# Minibinder designs against a Marinobacter peptidase M15A domain

Target, the Peptidase M15A C-terminal domain-containing protein from Marinobacter sp.: MIDWSDYPNFTEAEMRCKGFAKGLCSCGGQADMKPSFMMTLQRVRNAFGRPMVVNSGFRCPDYDKFLGGAGIHPKGRAADIRVSGENAYHLLGCAYAMDVWGIGLKQHGPWPGRFMHLDTMSGPKRPRIWSYT

Starting minibinder, 90 residues: DEEEEDDEDLDALLTQEILRQMQRIAAFFRAYAEKQRRKLGLSEEDIKELLARLFHQMMPFLRRGEELSDEEIRRRIREFFERYERERRQ

This is the structural model for those sequences.
């Protein structure tokens, strides 16, 4: 079981699969984050120096499939951070400096919907930065 | 709620240029930092923290699409470390 006290700027609650409360899955609100990812995310937070609002952390496989996801969030190695404007550029630099190898950008459209996907996946498809359409 | 249309609308091409420049900067930075690592007692985590600080300083240039030469990058990294060393002695 993860010890959330090791990651003082993040909570288990904000990392729980959002599909359960919405009736879109039956996982009970799993928050199966990898400790190595959470430590990296905490280091990003320390360098960023501002609150990081988590839109999505863990996703159970059913919820991820419902959203059309690529199976990344179910591995507990990813989080989507609500961020826009100047803060998005700052977060990008912090994440890159901390060896976050997967960075997905939603930085168009209305500001409340803008976010940045951060993951520590490895393999032939990383490092990678992409924009969502 | 300020001015921001150009700051807010990243396109794939601009994003790739920022990535390319960040990759170049990181490579030069880590090469220089490795030469300094034993002298300054820097851990890997210290180096990552310092790189994040450098990116924060350089991001305004990258956002404007400024193309930095290799020599410019090396100079800025050298000056960054010279400032860091002065601050440590105080």
């Amino acid at each position: 079981m993860i010890d959330w006290s090791d990651y003082p700027n993040f909570t288990e609650a904000e990392m729980r699969c959002k599909g359960f409360a919405k009736g879109l899955c039956s996982c009970g609100g799993q928050a199966d984050m990898k400790p190595s990812f959470m430590m990296t995310l905490q280091r990003v937070r320390n360098a960023f120096g501002r609150p990081m609002v988590v839109n999505s952390g863990f996703r159970c496989p059913d919820y991820d499939k419902f959203l059309g996801g690529a199976g990344i969030h179910p591995k507990g190695r990813a989080a989507d951070i609500r961020v826009s404007g100047e803060n998005a550029y700052h977060l990008l630099g912090c994440a890159y400096a901390m060896d976050v190898w997967g960075i997905g950008l939603k930085q168009h459209g209305p500001w409340p919907g803008r976010f940045m996907h951060l993951d520590t996946m490895s393999g032939p498809k990383r490092p990678r930065i992409w924009s969502y359409t | 709620d300020e001015e921001e249309e150009d700051d807010e609308d990243l396109d794939a091409l601009l994003t790739q240029e920022i990535l390319r420049q960040m990759q170049r900067i990181a490579a030069f930075f880590r090469a220089y930092a490795e030469k300094q690592r034993r002298k300054l007692g820097l851990s890997e985590e210290d180096i990552k923290e310092l790189l994040a600080r450098l990116f924060h300083q350089m991001m305004p240039f990258l956002r404007r699409g400024e193309e930095l030469s290799d020599e410019e990058i090396r100079r800025r990294i050298r000056e960054f470390f010279e400032r860091y060393e002065r601050e440590r002695r105080q």

The site centers on a target helix carrying Y89, H90, L92, G93, Y96 and A97. Strand residues L105 and I129 lie to one side, and R43, M98 and D99 to the other. The starting binder, which is the initial running best, covers this surface with helices 1 and 2. All complexes here are computer models, and every binding outcome is a prediction drawn from them.

## Design 1: T15Q, E49D, F55I

With T15Q, E49D and F55I, predicted affinity decreases sharply. In helix 2, F55 lies across target G93, Y96 and A97, while isoleucine reaches only G93, probably leaving hydrophobic surface uncovered. Q15 trades packing on target L105 for a hydrogen bond to S131, position 49 stays peripheral, and the binder shifts.

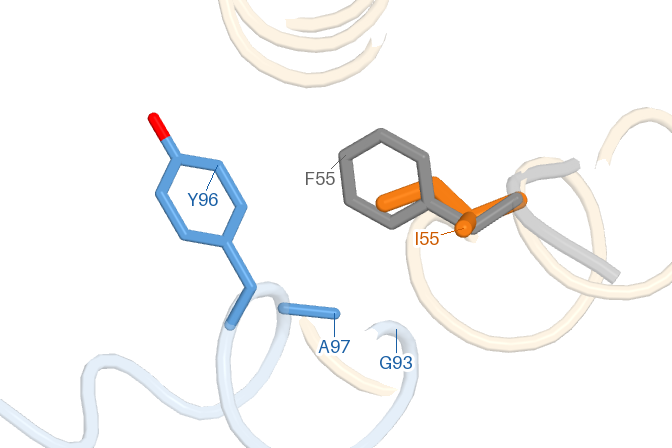
F55I beside target G93, Y96 and A97, with the old side chain gray, the new one orange and target residues blue. Throughout, dashed lines are the polar contacts of just the one model drawn; the text goes by what most predictions agree on, which may be fewer bonds.

## Design 2: E8S, E45F, R63H

The design carrying E8S, E45F and R63H scores below the running best. F45 rests on target R43 and M98 but cannot make glutamate's salt bridge to R43, a possible cost. H63 adds a hydrogen bond to target Y89, and S8 loses a faint contact with target H108.

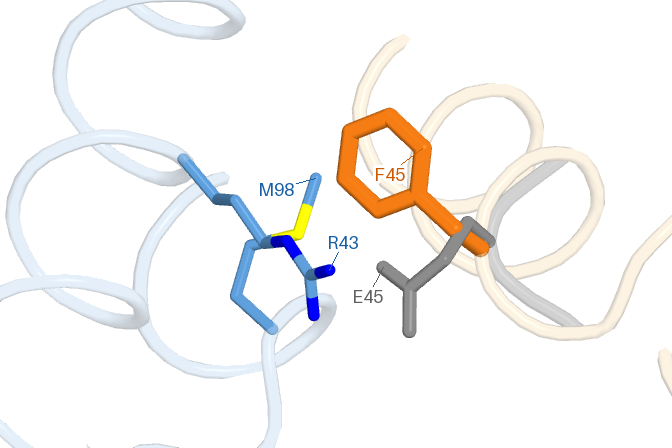
E45F with target R43 and M98.

## Design 3: E45I, F55W

E45I and F55W come out far behind in the prediction. I45 also lacks the bridge to target R43. Despite its size, W55 packs only on target G93, and the binder moves, pulling T15 off target L105. The flat patch seems to need phenylalanine's particular shape.

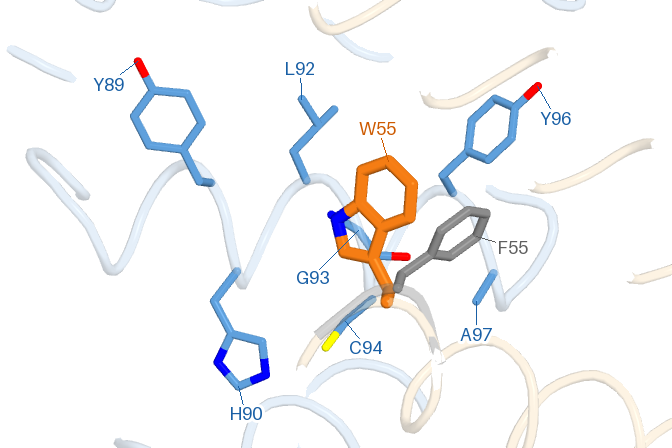
F55W against the target helix, including G93, Y96 and A97.

## Design 4: E8G, L10M, E49M

Predicted affinity increases with E8G, L10M and E49M. In the N-terminal loop, L10 has no stable contact, whereas M10 nestles among target A88, Y89, L105 and Q107 as the binder shifts. Methionine's long, flexible chain plausibly suits this recess. M49 gains packing on target N46 and A47, and G8 has no lasting contact. Credit cannot be divided, and all three carry into the new running best.

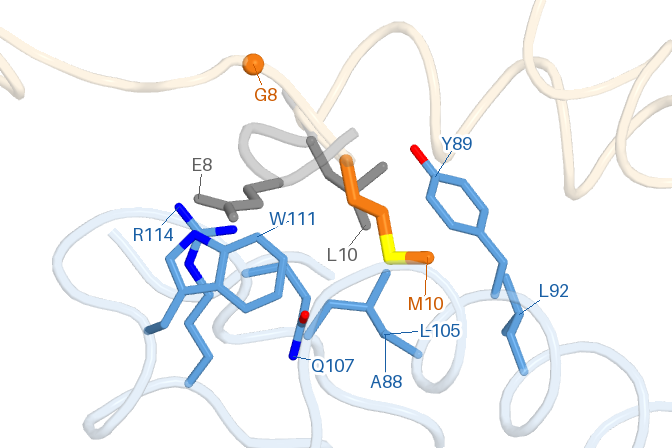
L10M and E8G near target A88, Y89, L105 and Q107.

## Design 5: K48E, M49Q, L51N

Together, K48E, M49Q and L51N score far below the running best. Reversing the charge at 48 swaps a salt bridge with target D99 for one with R43, while binder E45 loses its own bridge to R43. Q49 retains only target A47, and N51 puts a polar amide on target A97, likely a poor match for a methyl group.

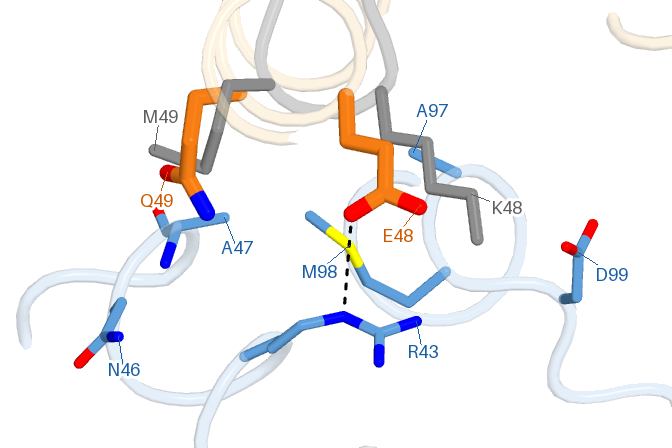
K48E and M49Q near target R43, A47 and D99.

## Design 6: M10I, R30H, R63D

M10I, R30H and R63D lower predicted affinity. Branched I10 loses all of methionine's packing, supporting the idea that reach matters here. D63 hydrogen-bonds to target Y89 but forfeits the salt bridge R63 now makes with target E86. H30 loses only marginal contacts.

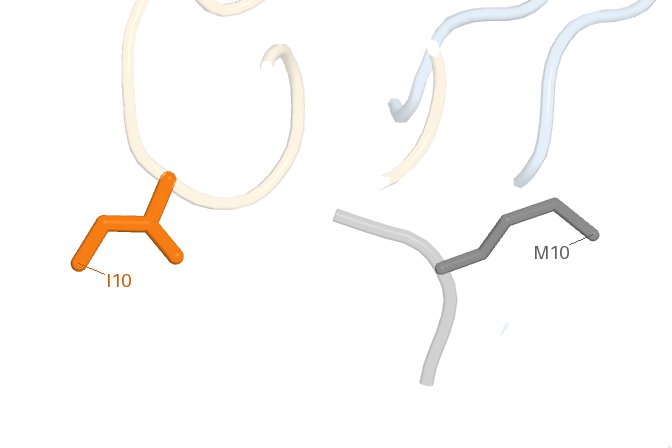
M10I, with the old binder laid onto the new pose and no target residue close enough to draw.

## Design 7: K48L, R63K

The pair K48L and R63K falls far behind in the prediction. The binder docks differently: L48 leaves target M98 and D99 for A88, Y89 and Q107, while K63 pairs with target D99. A hydrophobic residue at 48 may compete for the recess that M10 fills.

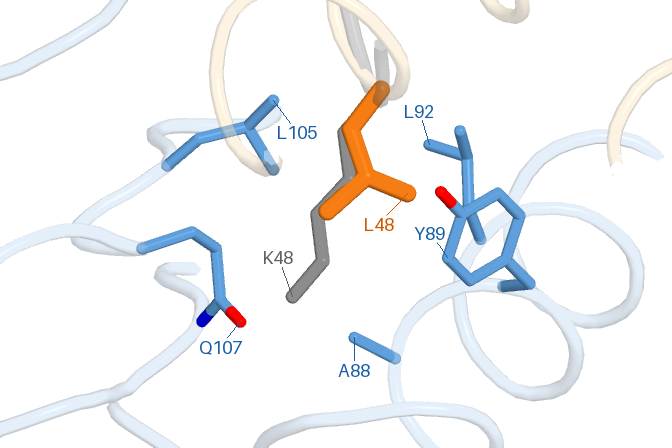
K48L near target A88, Y89 and Q107, with the old binder laid onto the new pose.

## Design 8: L14Y, L51F

Introducing L14Y and L51F decreases predicted affinity. Y14 loses a glancing contact with target Y89. F51 still meets target A97, but the ring finds no additional partner, and its bulk may contribute to the binder's shift.

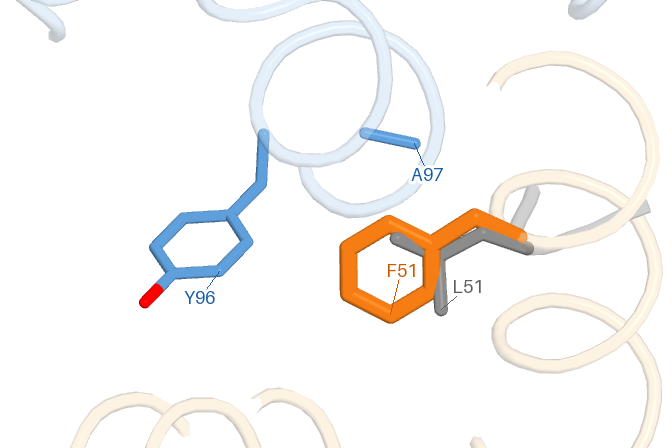
L51F beside target Y96 and A97.

## Design 9: L51A, A52S

L51A with A52S scores well below the running best. A51 scarcely reaches target A97, and S52 only grazes target C94, where alanine sits snugly. With no reported movement of the binder, lost nonpolar packing in helix 2 is the likely cause.

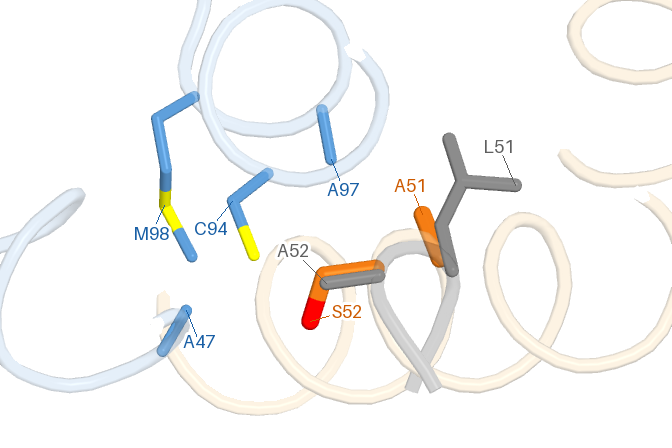
A52S and L51A facing target C94 and A97.

## Design 10: D9E, M49D, L51Q

D9E, M49D and L51Q come out behind in the prediction. E9 exchanges a backbone hydrogen bond to target Y89 for a salt bridge with target R114, and D49 exchanges its packing for a bridge with target R43. Polar Q51 stays on target A97, and M10 slips off target L105. The new ion pairs apparently do not repay the lost nonpolar contact.

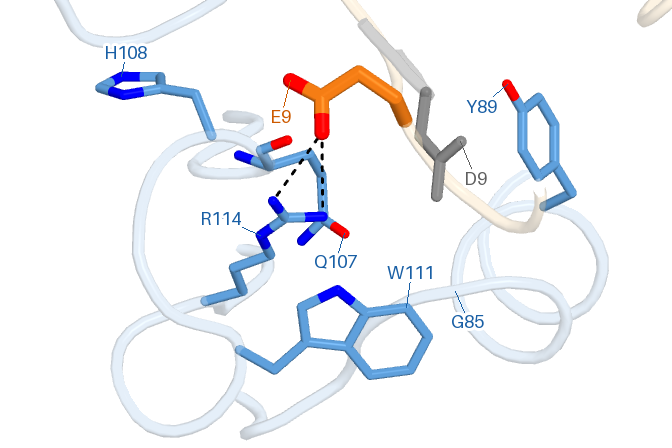
D9E near target Y89 and R114.

## Design 11: E3V, Q23R, K48I

A large decrease in predicted affinity follows E3V, Q23R and K48I. Again the binder docks elsewhere, with I48 on target Y89, L105 and Q107, echoing L48. Position 3 stays clear of the target, and position 23 has only fleeting contact either way.

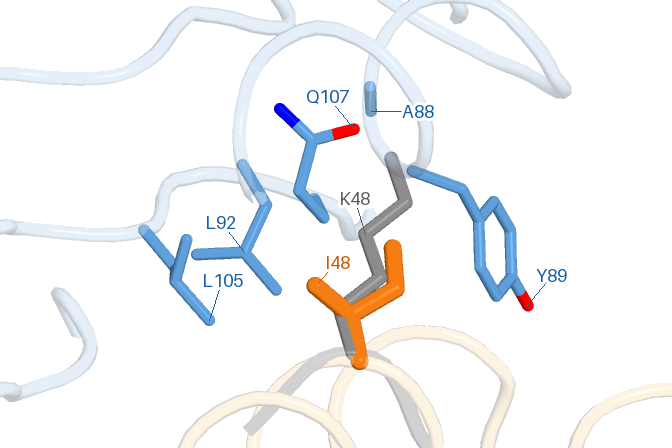
K48I near target Y89, L105 and Q107, with the old binder laid onto the new pose.

## Design 12: D9E, L19D

D9E combined with L19D scores above the running best. The longer glutamate reaches target R114 and packs on H108 while keeping its backbone bond to Y89. The surrounding loop gains hydrogen bonds from the backbones of D7, G8 and M10 to target R114, Y89 and Q107, respectively. D19 keeps target I129 but loses Y96, so the better-anchored loop is the likelier explanation, though neither replacement is tested alone. Both are kept in the new running best.

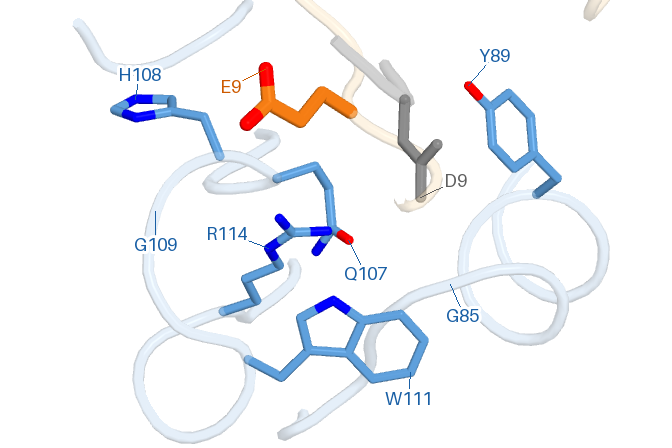
D9E among target Y89, H108 and R114.

## Design 13: K48G, R63V

Predicted affinity decreases with K48G and R63V. Glycine gives up the bridge to target D99 and most contact with M98, and may loosen helix 2. V63 still touches target Y89. Binder D19 and R30 gain hydrogen bonds, but D7 and G8 lose links to target R114 and Y89.

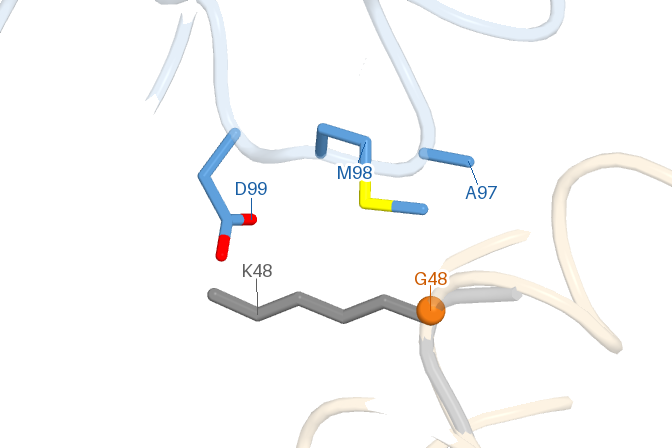
K48G beside target A97, M98 and D99.

## Design 14: D7N, R76Y

D7N and R76Y score about level with the running best and are not kept. Neutral N7 retains the backbone bond to target R114 but loses the salt bridge and the contacts with target W111. Position 76, in helix 3, is away from the interface.

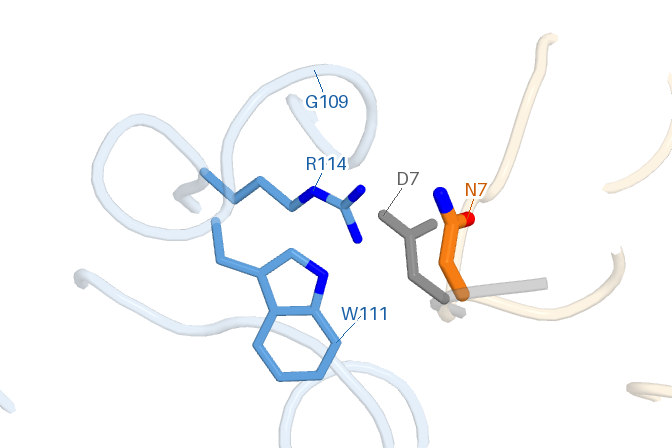
D7N near target W111 and R114.

## Design 15: D7N, I77V

Pairing D7N with I77V leaves predicted affinity essentially unchanged, and the running best stands. N7 now adds a side-chain hydrogen bond to target R114, while position 77 touches no target residue. The charge at 7 appears dispensable.

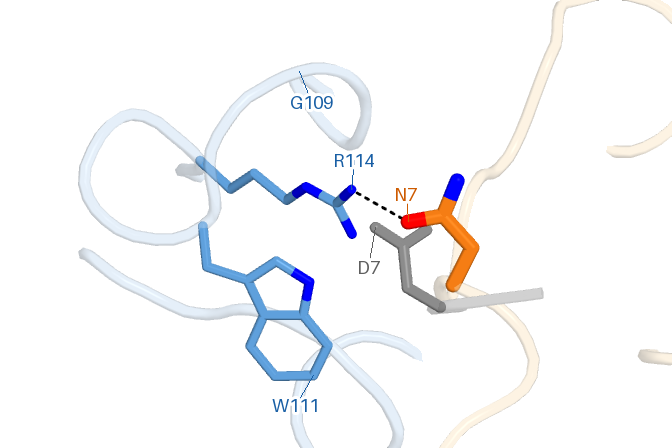
D7N with target G109, W111 and R114.

## Design 16: D7N, T15L

D7N plus T15L roughly ties in the prediction, so neither is adopted. L15 keeps threonine's packing on target L105, I129 and W130 and adds S131, without evident benefit. As in the other D7N designs, G8 loses its bond to target Y89.

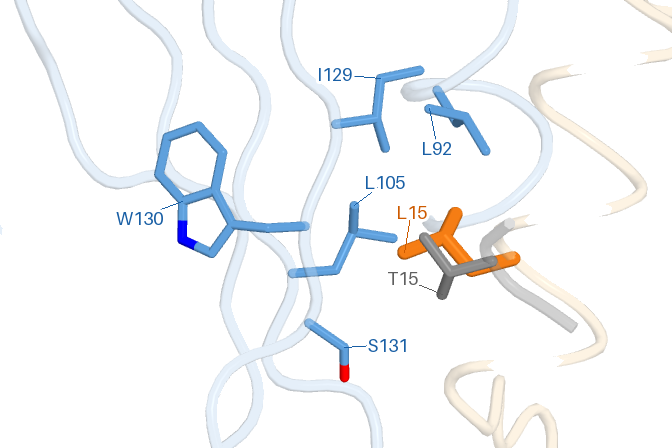
T15L against target L105, I129, W130 and S131.

## The best design

Design 12 is best overall, carrying E8G, D9E, L10M, L19D and E49M. It scores above the start, and its interface is modeled with confidence.

Final sequence: DEEEEDDGEMDALLTQEIDRQMQRIAAFFRAYAEKQRRKLGLSEEDIKMLLARLFHQMMPFLRRGEELSDEEIRRRIREFFERYERERRQ

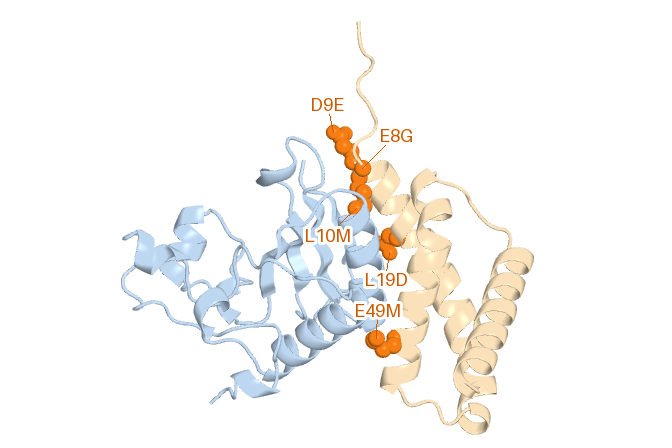
The final complex, with the target pale blue, the binder pale orange and side chains that differ from the start as orange spheres.

## What the target wants

The predictions favor close nonpolar packing along the target's central helix: binder F55 over G93, Y96 and A97, L51 on A97, and small A52 on C94. Binder I18, M22, H56, M59 and R63 complete this face, and M49 covers target A47 and M98. They also favor an anchored N-terminal loop, with methionine at 10 in the recess by target Y89 and L105, and glutamate at 9 reaching target R114. Lysine at 48, paired with target D99, appears to help set the orientation.

Position 7 tolerates asparagine and position 15 leucine. The models argue against hydrophobic residues, glycine or reversed charge at 48, smaller, bulkier or polar residues at 51, isoleucine or tryptophan at 55, and isoleucine at 10. Since replacements always come in groups, these preferences are inferences, firmest where several designs agree.